# Shaping a minibinder against a DUF2732 protein

The starting design was an 89-residue minibinder that lay against the helices of a DUF2732 domain-containing protein from Enterobacterales. All structures and binding effects described here were computed, not measured.

Target sequence: MSLTVGQEMRNKADSEATNWMLNQARNQAKADAAITFSSHLDSLISHAIQEQLDRVEILELLGQESIRFHNEGLENKEVM

Starting design: MSELIREAREILEEYFDELGLSREQRERVLSEAERHAEQTDNEVLALAVYVVAAYYVLPELLGGEGYPRVASAMHRFTQAVIERVRREA

The predicted pose of the binder on its target:
């Protein structure tokens, strides 16, 4: 006599719990990314104001951000 | 709205076509970028914030699979904005 029904029900429950955990991790990662972006933007504004960056310096800063965005990607979790 | 941001928006809209954004997606990018740029009276800094905010929103709209396309477009968009602003100095 096969026990596949009980095994299948347990496997389905495990898969659903895994999907739930993955979805929770994705939601947390999105929340963390939003906080990281807000903090990064605040730092950029504060730096420009504190250092009294002029037009050329702000454009250079923007260029550096563009290169960082290109190289690191959204999924890069290392913050330098 | 400053003239610099108006020019940046015109450039960004050219990349909307390249990226294939829907009307709803375009409106969200523009409104978010403009909202963040309003946090400072410094015109060039507001422009920088505008561009940074735009590149934050675009990957979210396109999902993870859209990131390589967005990264390339954002780099070119940013260089075009910088070049335009330097020529006006």

Binder helix 3 covered a hydrophobic surface including target Phe37, Leu41, Ile45 and Leu62, helped by helix 2, while helix 4 ran along target Arg55 to Gly73. Each mutant was made from the parent, the best binder up to that point.

## Mutant 1

Histidine 36 to methionine and valine 49 to leucine altered residues that shared target Leu41 and touched Phe37 and Ile45, respectively. The pair came out behind in the prediction. No reliable placement emerged to explain why.

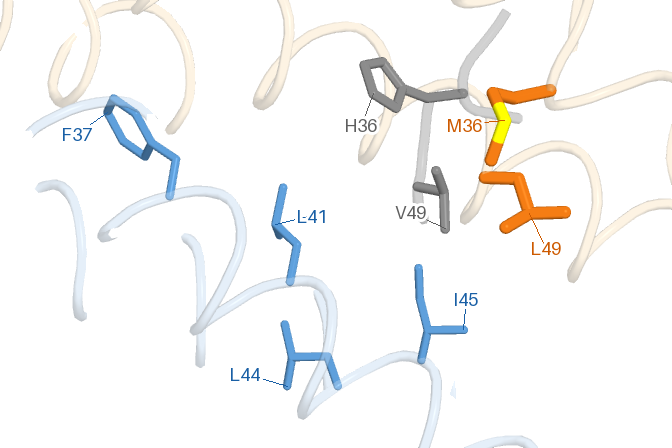
Histidine 36 to methionine and valine 49 to leucine (old side chains gray, new orange), with target Phe37, Leu41 and Ile45 (blue). In every panel, a dashed line is a polar contact in that particular model; the text goes by what most predictions agree on, which may be fewer bonds.

## Mutant 2

Valine 52 to leucine changed a contact with target Leu41, and alanine 89 to glutamate one with target Arg55. The calculation favored this mutant, which became the parent. Leu52 kept target Leu41 and reached Leu62 and Glu65, whereas Glu89 hardly met the target. Leucine's longer reach probably helped, though it was not tested alone.

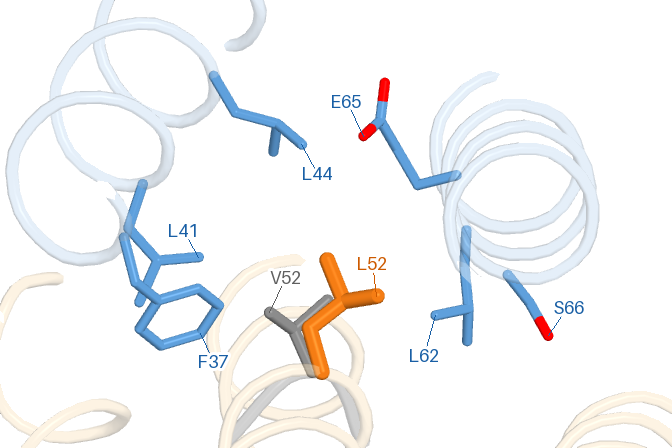
Valine 52 to leucine, with target Leu41, Leu62 and Glu65.

## Mutant 3

Valine 51 to tyrosine, tyrosine 55 to arginine and valine 85 to leucine came together. Val51 had touched target Leu62, Tyr55 target Ser66 and Phe69, and Val85 target Arg55 and Leu59. The set was predicted to diminish binding greatly. The binder could not be placed confidently, perhaps because a ring crowded position 51.

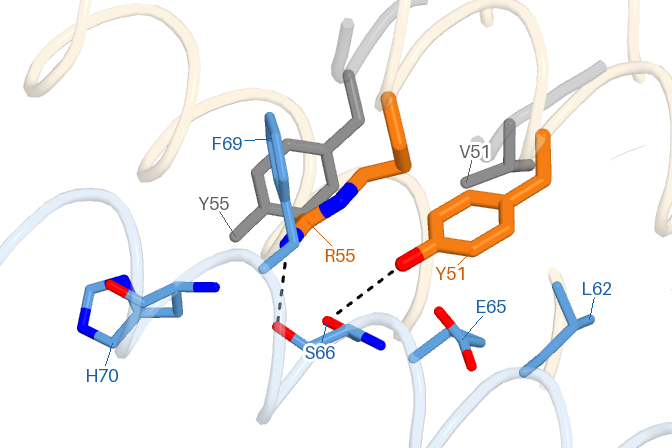
Tyrosine 55 to arginine and valine 51 to tyrosine, with target Leu62, Ser66 and Phe69.

## Mutant 4

Valine 51 to leucine, against target Leu62, accompanied glutamate 60 to isoleucine, which replaced a faint contact with target Lys30. The mutant was disfavored by the calculation. Ile60 reached target Ala34, but binder Tyr56 lost its hydrogen bond there, and Leu51 only grazed target Leu62. Either loss may have mattered.

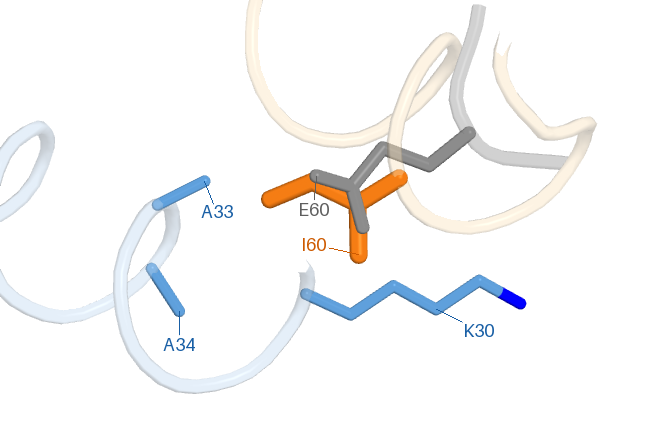
Glutamate 60 to isoleucine, with target Lys30 and Ala34.

## Mutant 5

Alanine 48 to lysine was paired with proline 68 to glutamate. Ala48 had rested on target Leu62, while Pro68 brushed target Lys77. This mutant came out far behind in the prediction, without a dependable pose. A long, charged side chain plausibly fitted poorly beside the target leucine.

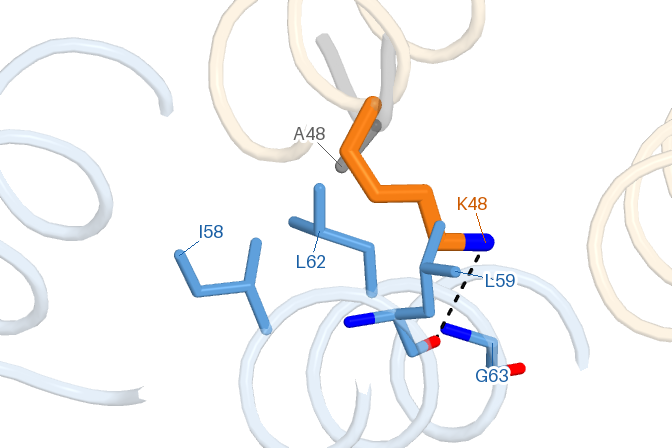
Alanine 48 to lysine, with target Ile58 and Leu62.

## Mutant 6

Leucine 52 to phenylalanine came with alanine 71 to methionine. Leu52 had spanned target Leu41, Leu62 and Glu65, and Ala71 had skimmed target His70. The mutations were expected to reduce affinity. Both new residues met target Phe69, but Phe52 traded target Leu41 for Leu44, and binder Leu45 lost target Ile58. The added bulk may have disturbed the packing.

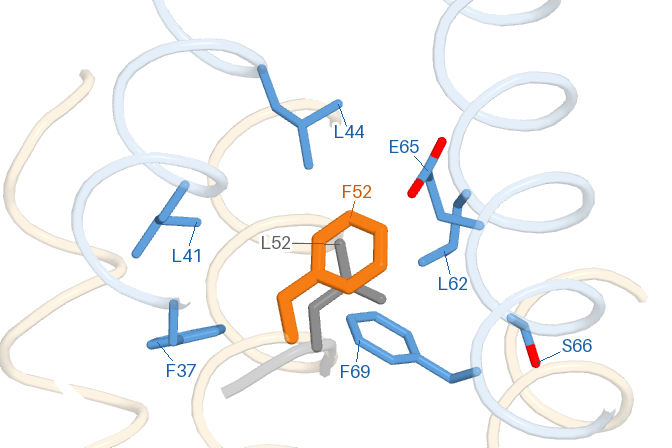
Leucine 52 to phenylalanine, with target Leu41, Leu44 and Phe69.

## Mutant 7

This mutant combined asparagine 42 to isoleucine, alanine 48 to leucine and tyrosine 67 to leucine. The old residues had touched target Ile58 (faintly), Leu62 and Gly73, respectively. The calculation strongly disfavored it. With no trustworthy pose, crowding at position 48 remained only a possible cause.

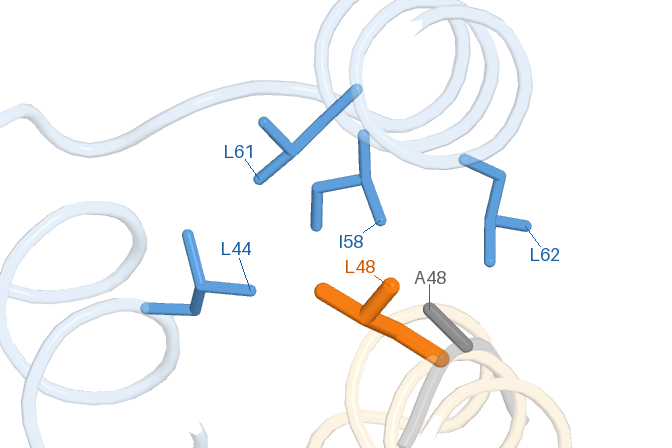
Alanine 48 to leucine, with target Ile58 and Leu62.

## Mutant 8

Leucine 45 to lysine joined tyrosine 67 to lysine and arginine 86 to glutamine. Leu45 had nestled among target Ile45, Ala48 and Ile58, Tyr67 lay on target Gly73, and Arg86 grazed target Leu59. Predicted binding diminished sharply, and the placement was uncertain. Burying lysine's charge in a hydrophobic patch would probably be costly.

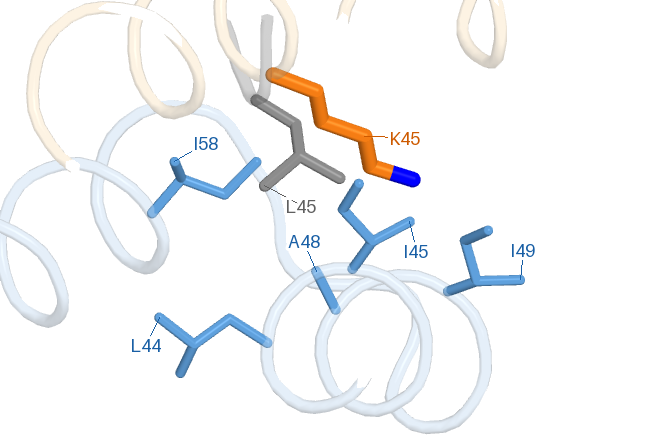
Leucine 45 to lysine, with target Ile45, Ala48 and Ile58.

## Mutant 9

Glutamate 60 to methionine and glutamate 89 to proline replaced residues that scarcely reached target Lys30 and Arg55. The prediction was essentially unchanged, so the parent stayed. The new contacts were equally marginal, which likely explained the indifference.

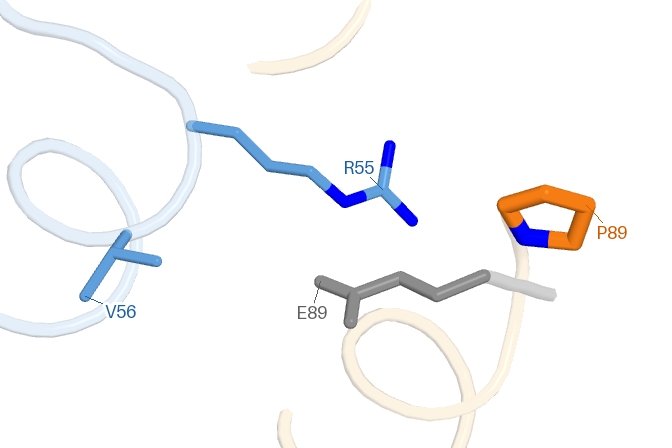
Glutamate 89 to proline, with target Arg55 and Val56.

## Mutant 10

Tyrosine 55 to glutamine removed a helix 3 ring from target Ser66 and Phe69. This single mutation was predicted to boost binding and was kept. Gln55 hydrogen-bonded to target Ser66, and binder Thr78 gained a bond to the same serine. A flexible amide apparently suited this polar spot better than a bulky ring.

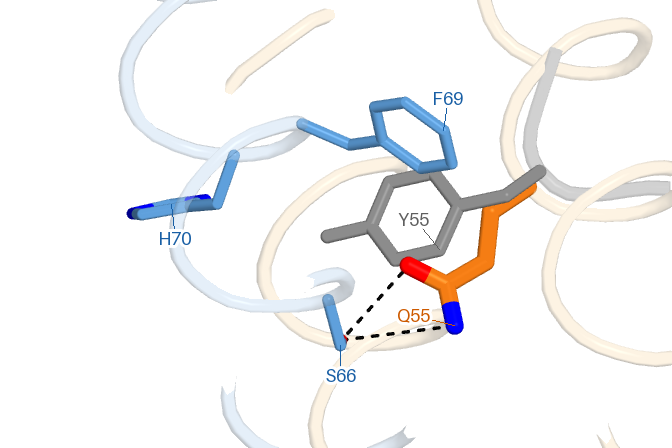
Tyrosine 55 to glutamine, with target Ser66 and Phe69.

## Mutant 11

Alanine 48 to glutamate, on target Leu62, was combined with glutamate 88 to glutamine, at the fringe of target Arg55. A large reduction in affinity was expected. Glu48 pressed against target Ile58, Leu61 and Leu62, and binder His36 lost target Phe37. Those hydrophobic neighbors presumably could not compensate for stripping water from a carboxylate.

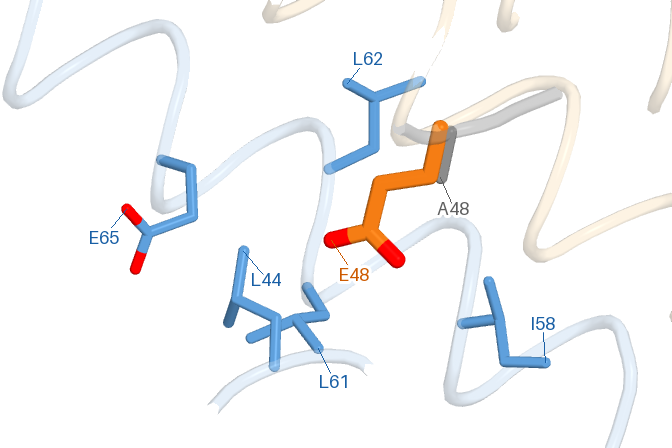
Alanine 48 to glutamate, with target Ile58, Leu61 and Leu62.

## Mutant 12

Tyrosine 56 to arginine came with isoleucine 82 to phenylalanine. Tyr56 had touched target Phe37 and hydrogen-bonded to the Ala34 backbone, while Ile82 met target Leu62. The pair fell far behind in the prediction. Arg56 kept target Phe37 and bonded to the Ala33 backbone instead, Phe82 added target Leu59 and Gly63, and binder Thr78 lost its bond to target Ser66. Either charge at 56 or bulk at 82 could have been responsible.

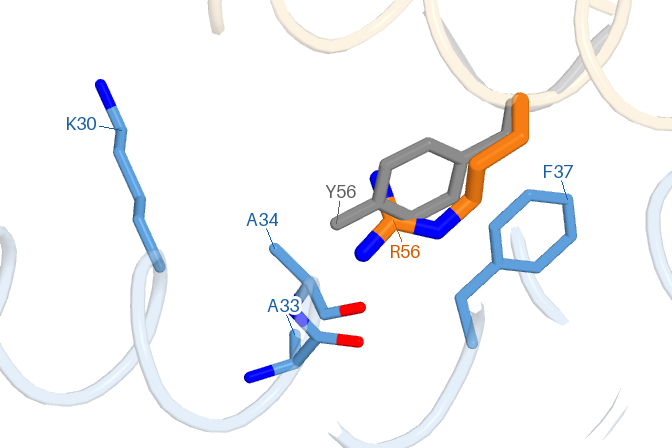
Tyrosine 56 to arginine, with target Ala33, Ala34 and Phe37.

## Mutant 13

Valine 49 to phenylalanine altered a contact with target Leu41 and Ile45, and glutamate 89 to glutamine replaced what was now a salt bridge to target Arg55. The calculation disfavored the combination. Phe49 met target Ile45, Ala48 and Ile49, Gln89 made a backbone hydrogen bond with target Arg55, and the binder shifted. The ring may have displaced binder Leu45, which lost target Ile45 and Ala48.

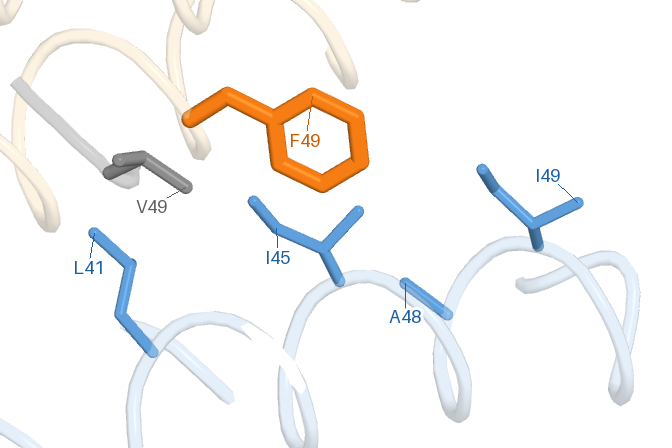
Valine 49 to phenylalanine, with target Ile45, Ala48 and Ile49.

## Mutant 14

Leucine 45 to tryptophan was paired with tyrosine 67 to serine. Leu45 had contacted target Ile45, Ala48 and Ile58, and Tyr67 target Gly73 and Leu74. Binding was predicted to diminish greatly. No reliable complex emerged, leaving excess bulk at 45 and the missing ring at 67 as possible causes.

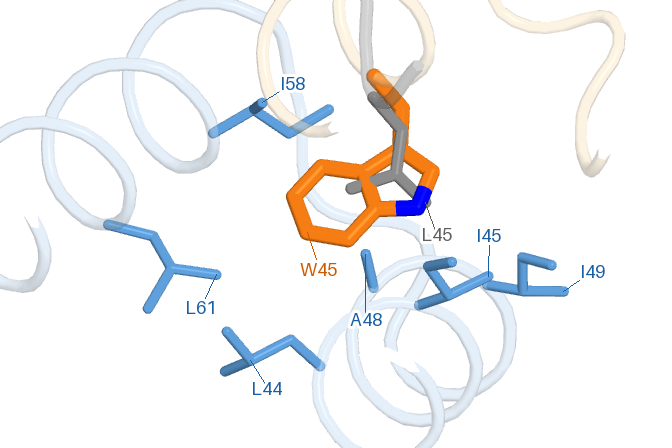
Leucine 45 to tryptophan, with target Ile45, Ala48 and Ile58.

## Mutant 15

Tyrosine 56 to phenylalanine and glutamate 89 to tyrosine changed the residues bonded to target Ala34 and Arg55. The mutant was expected to enhance affinity and became the parent. Phe56 lay against target Ala33, Ala34, Phe37 and Phe69, Tyr89 rested on target Arg55, and binder Gln55 gained a bond to the backbone of target Ser66. Nonpolar packing may have outweighed the lost hydrogen bond and salt bridge.

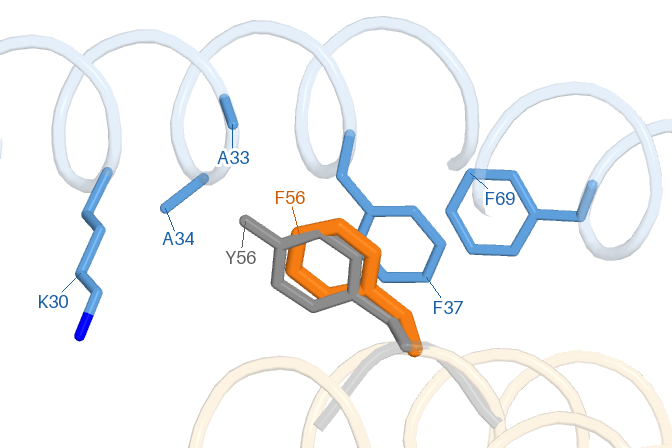
Tyrosine 56 to phenylalanine, with target Ala34, Phe37 and Phe69.

## Mutant 16

Alanine 48 to valine modestly enlarged the side chain facing target Leu62. It came out far behind in the prediction. Val48 added target Ile58, but binder Gln55 lost its hold on target Ser66. Since even this uncharged mutation was costly alone, limited space was the likeliest theme among the replacements at 48.

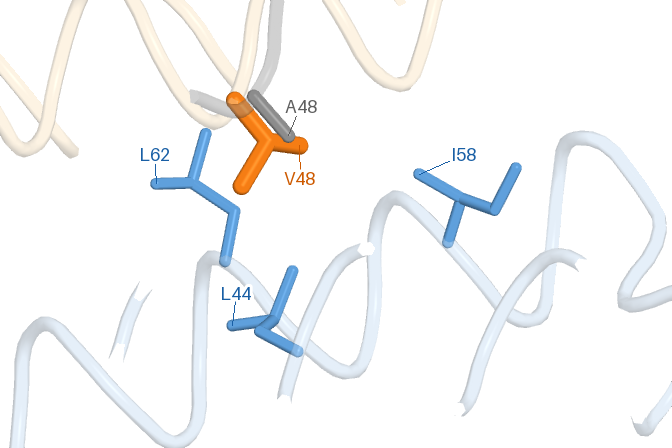
Alanine 48 to valine, with target Ile58 and Leu62.

## Mutant 17

Leucine 52 to isoleucine accompanied histidine 75 to proline. Leu52 had touched target Leu41, Leu62, Glu65 and Ser66, while His75 hydrogen-bonded to target Ser66 and met Ile67 and His70. The calculation heavily disfavored this mutant. Both positions lost target Ser66, and Pro75 retained only target His70. Proline may also have distorted helix 4.

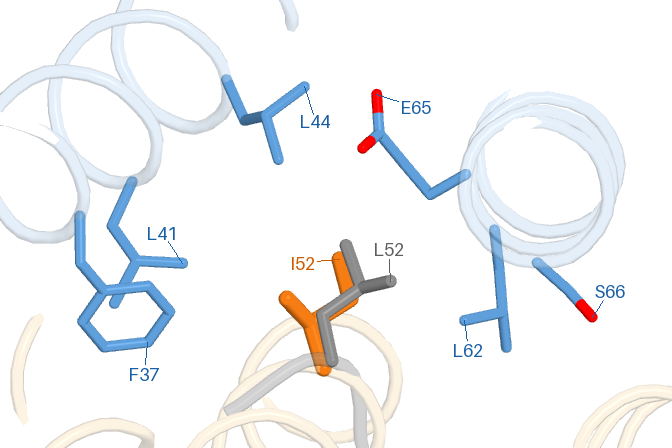
Leucine 52 to isoleucine, with target Leu41, Leu62 and Ser66.

## Mutant 18

Leucine 30 to threonine, alanine 53 to serine and tyrosine 89 to asparagine came together. Leu30 had no lasting target contact, Ala53 touched target Phe37, and Tyr89 target Arg55. The mutant came out ahead in the prediction and was kept. Thr30 stayed off the interface, Ser53 kept target Phe37, and Asn89 only brushed target Arg55. Elsewhere, binder Glu60 gained a salt bridge to target Lys77, while Leu52 lost target Leu41. The mutated residues' own contacts did not explain the gain.

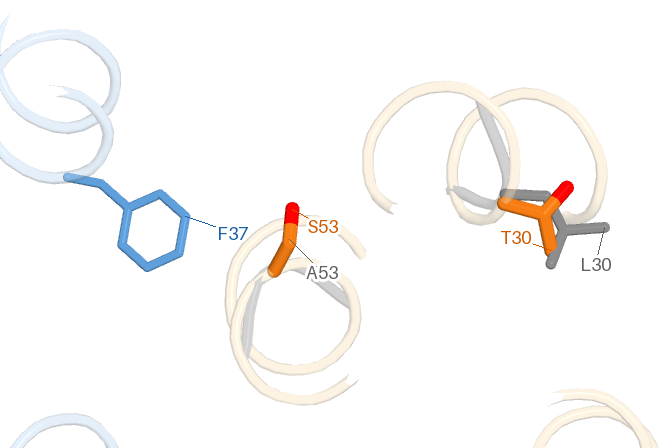
Alanine 53 to serine and leucine 30 to threonine, with target Phe37.

## What this target wants from a binder

Mutant 18 was the best design, far ahead of the start in the prediction and with a confidently modelled interface. It carried Thr30, Leu52, Ser53, Gln55, Phe56 and Asn89.

Final design: MSELIREAREILEEYFDELGLSREQRERVTSEAERHAEQTDNEVLALAVYVLSAQFVLPELLGGEGYPRVASAMHRFTQAVIERVRREN

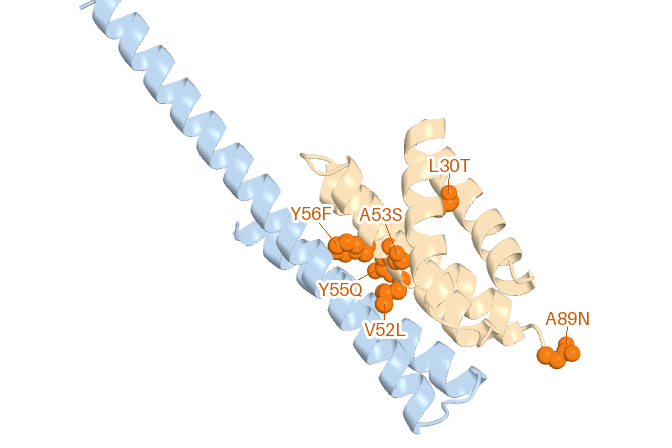
The final complex, with the target pale blue, the binder pale orange and side chains that differ from the start as orange spheres.

The predictions favored a closely fitted hydrophobic face on binder helix 3: medium aliphatic side chains at 45, 49, 51 and 52, a small alanine at 48 against target Leu62, and phenylalanine at 56 beside target Phe37. Around target Ser66 they favored hydrogen-bonding partners, supplied by binder Gln55 and His75. Binder Tyr67 covered target Gly73 and Leu74 in the best design, while position 89 tolerated varied residues.

The clearest thing to avoid was enlarging position 48. Mutants with charge or great bulk at 45, larger residues at 49 or 51, a ring at 52 or 82, arginine at 56, no tyrosine at 67 or proline at 75 were also disfavored, although each of those changes was tested only alongside others.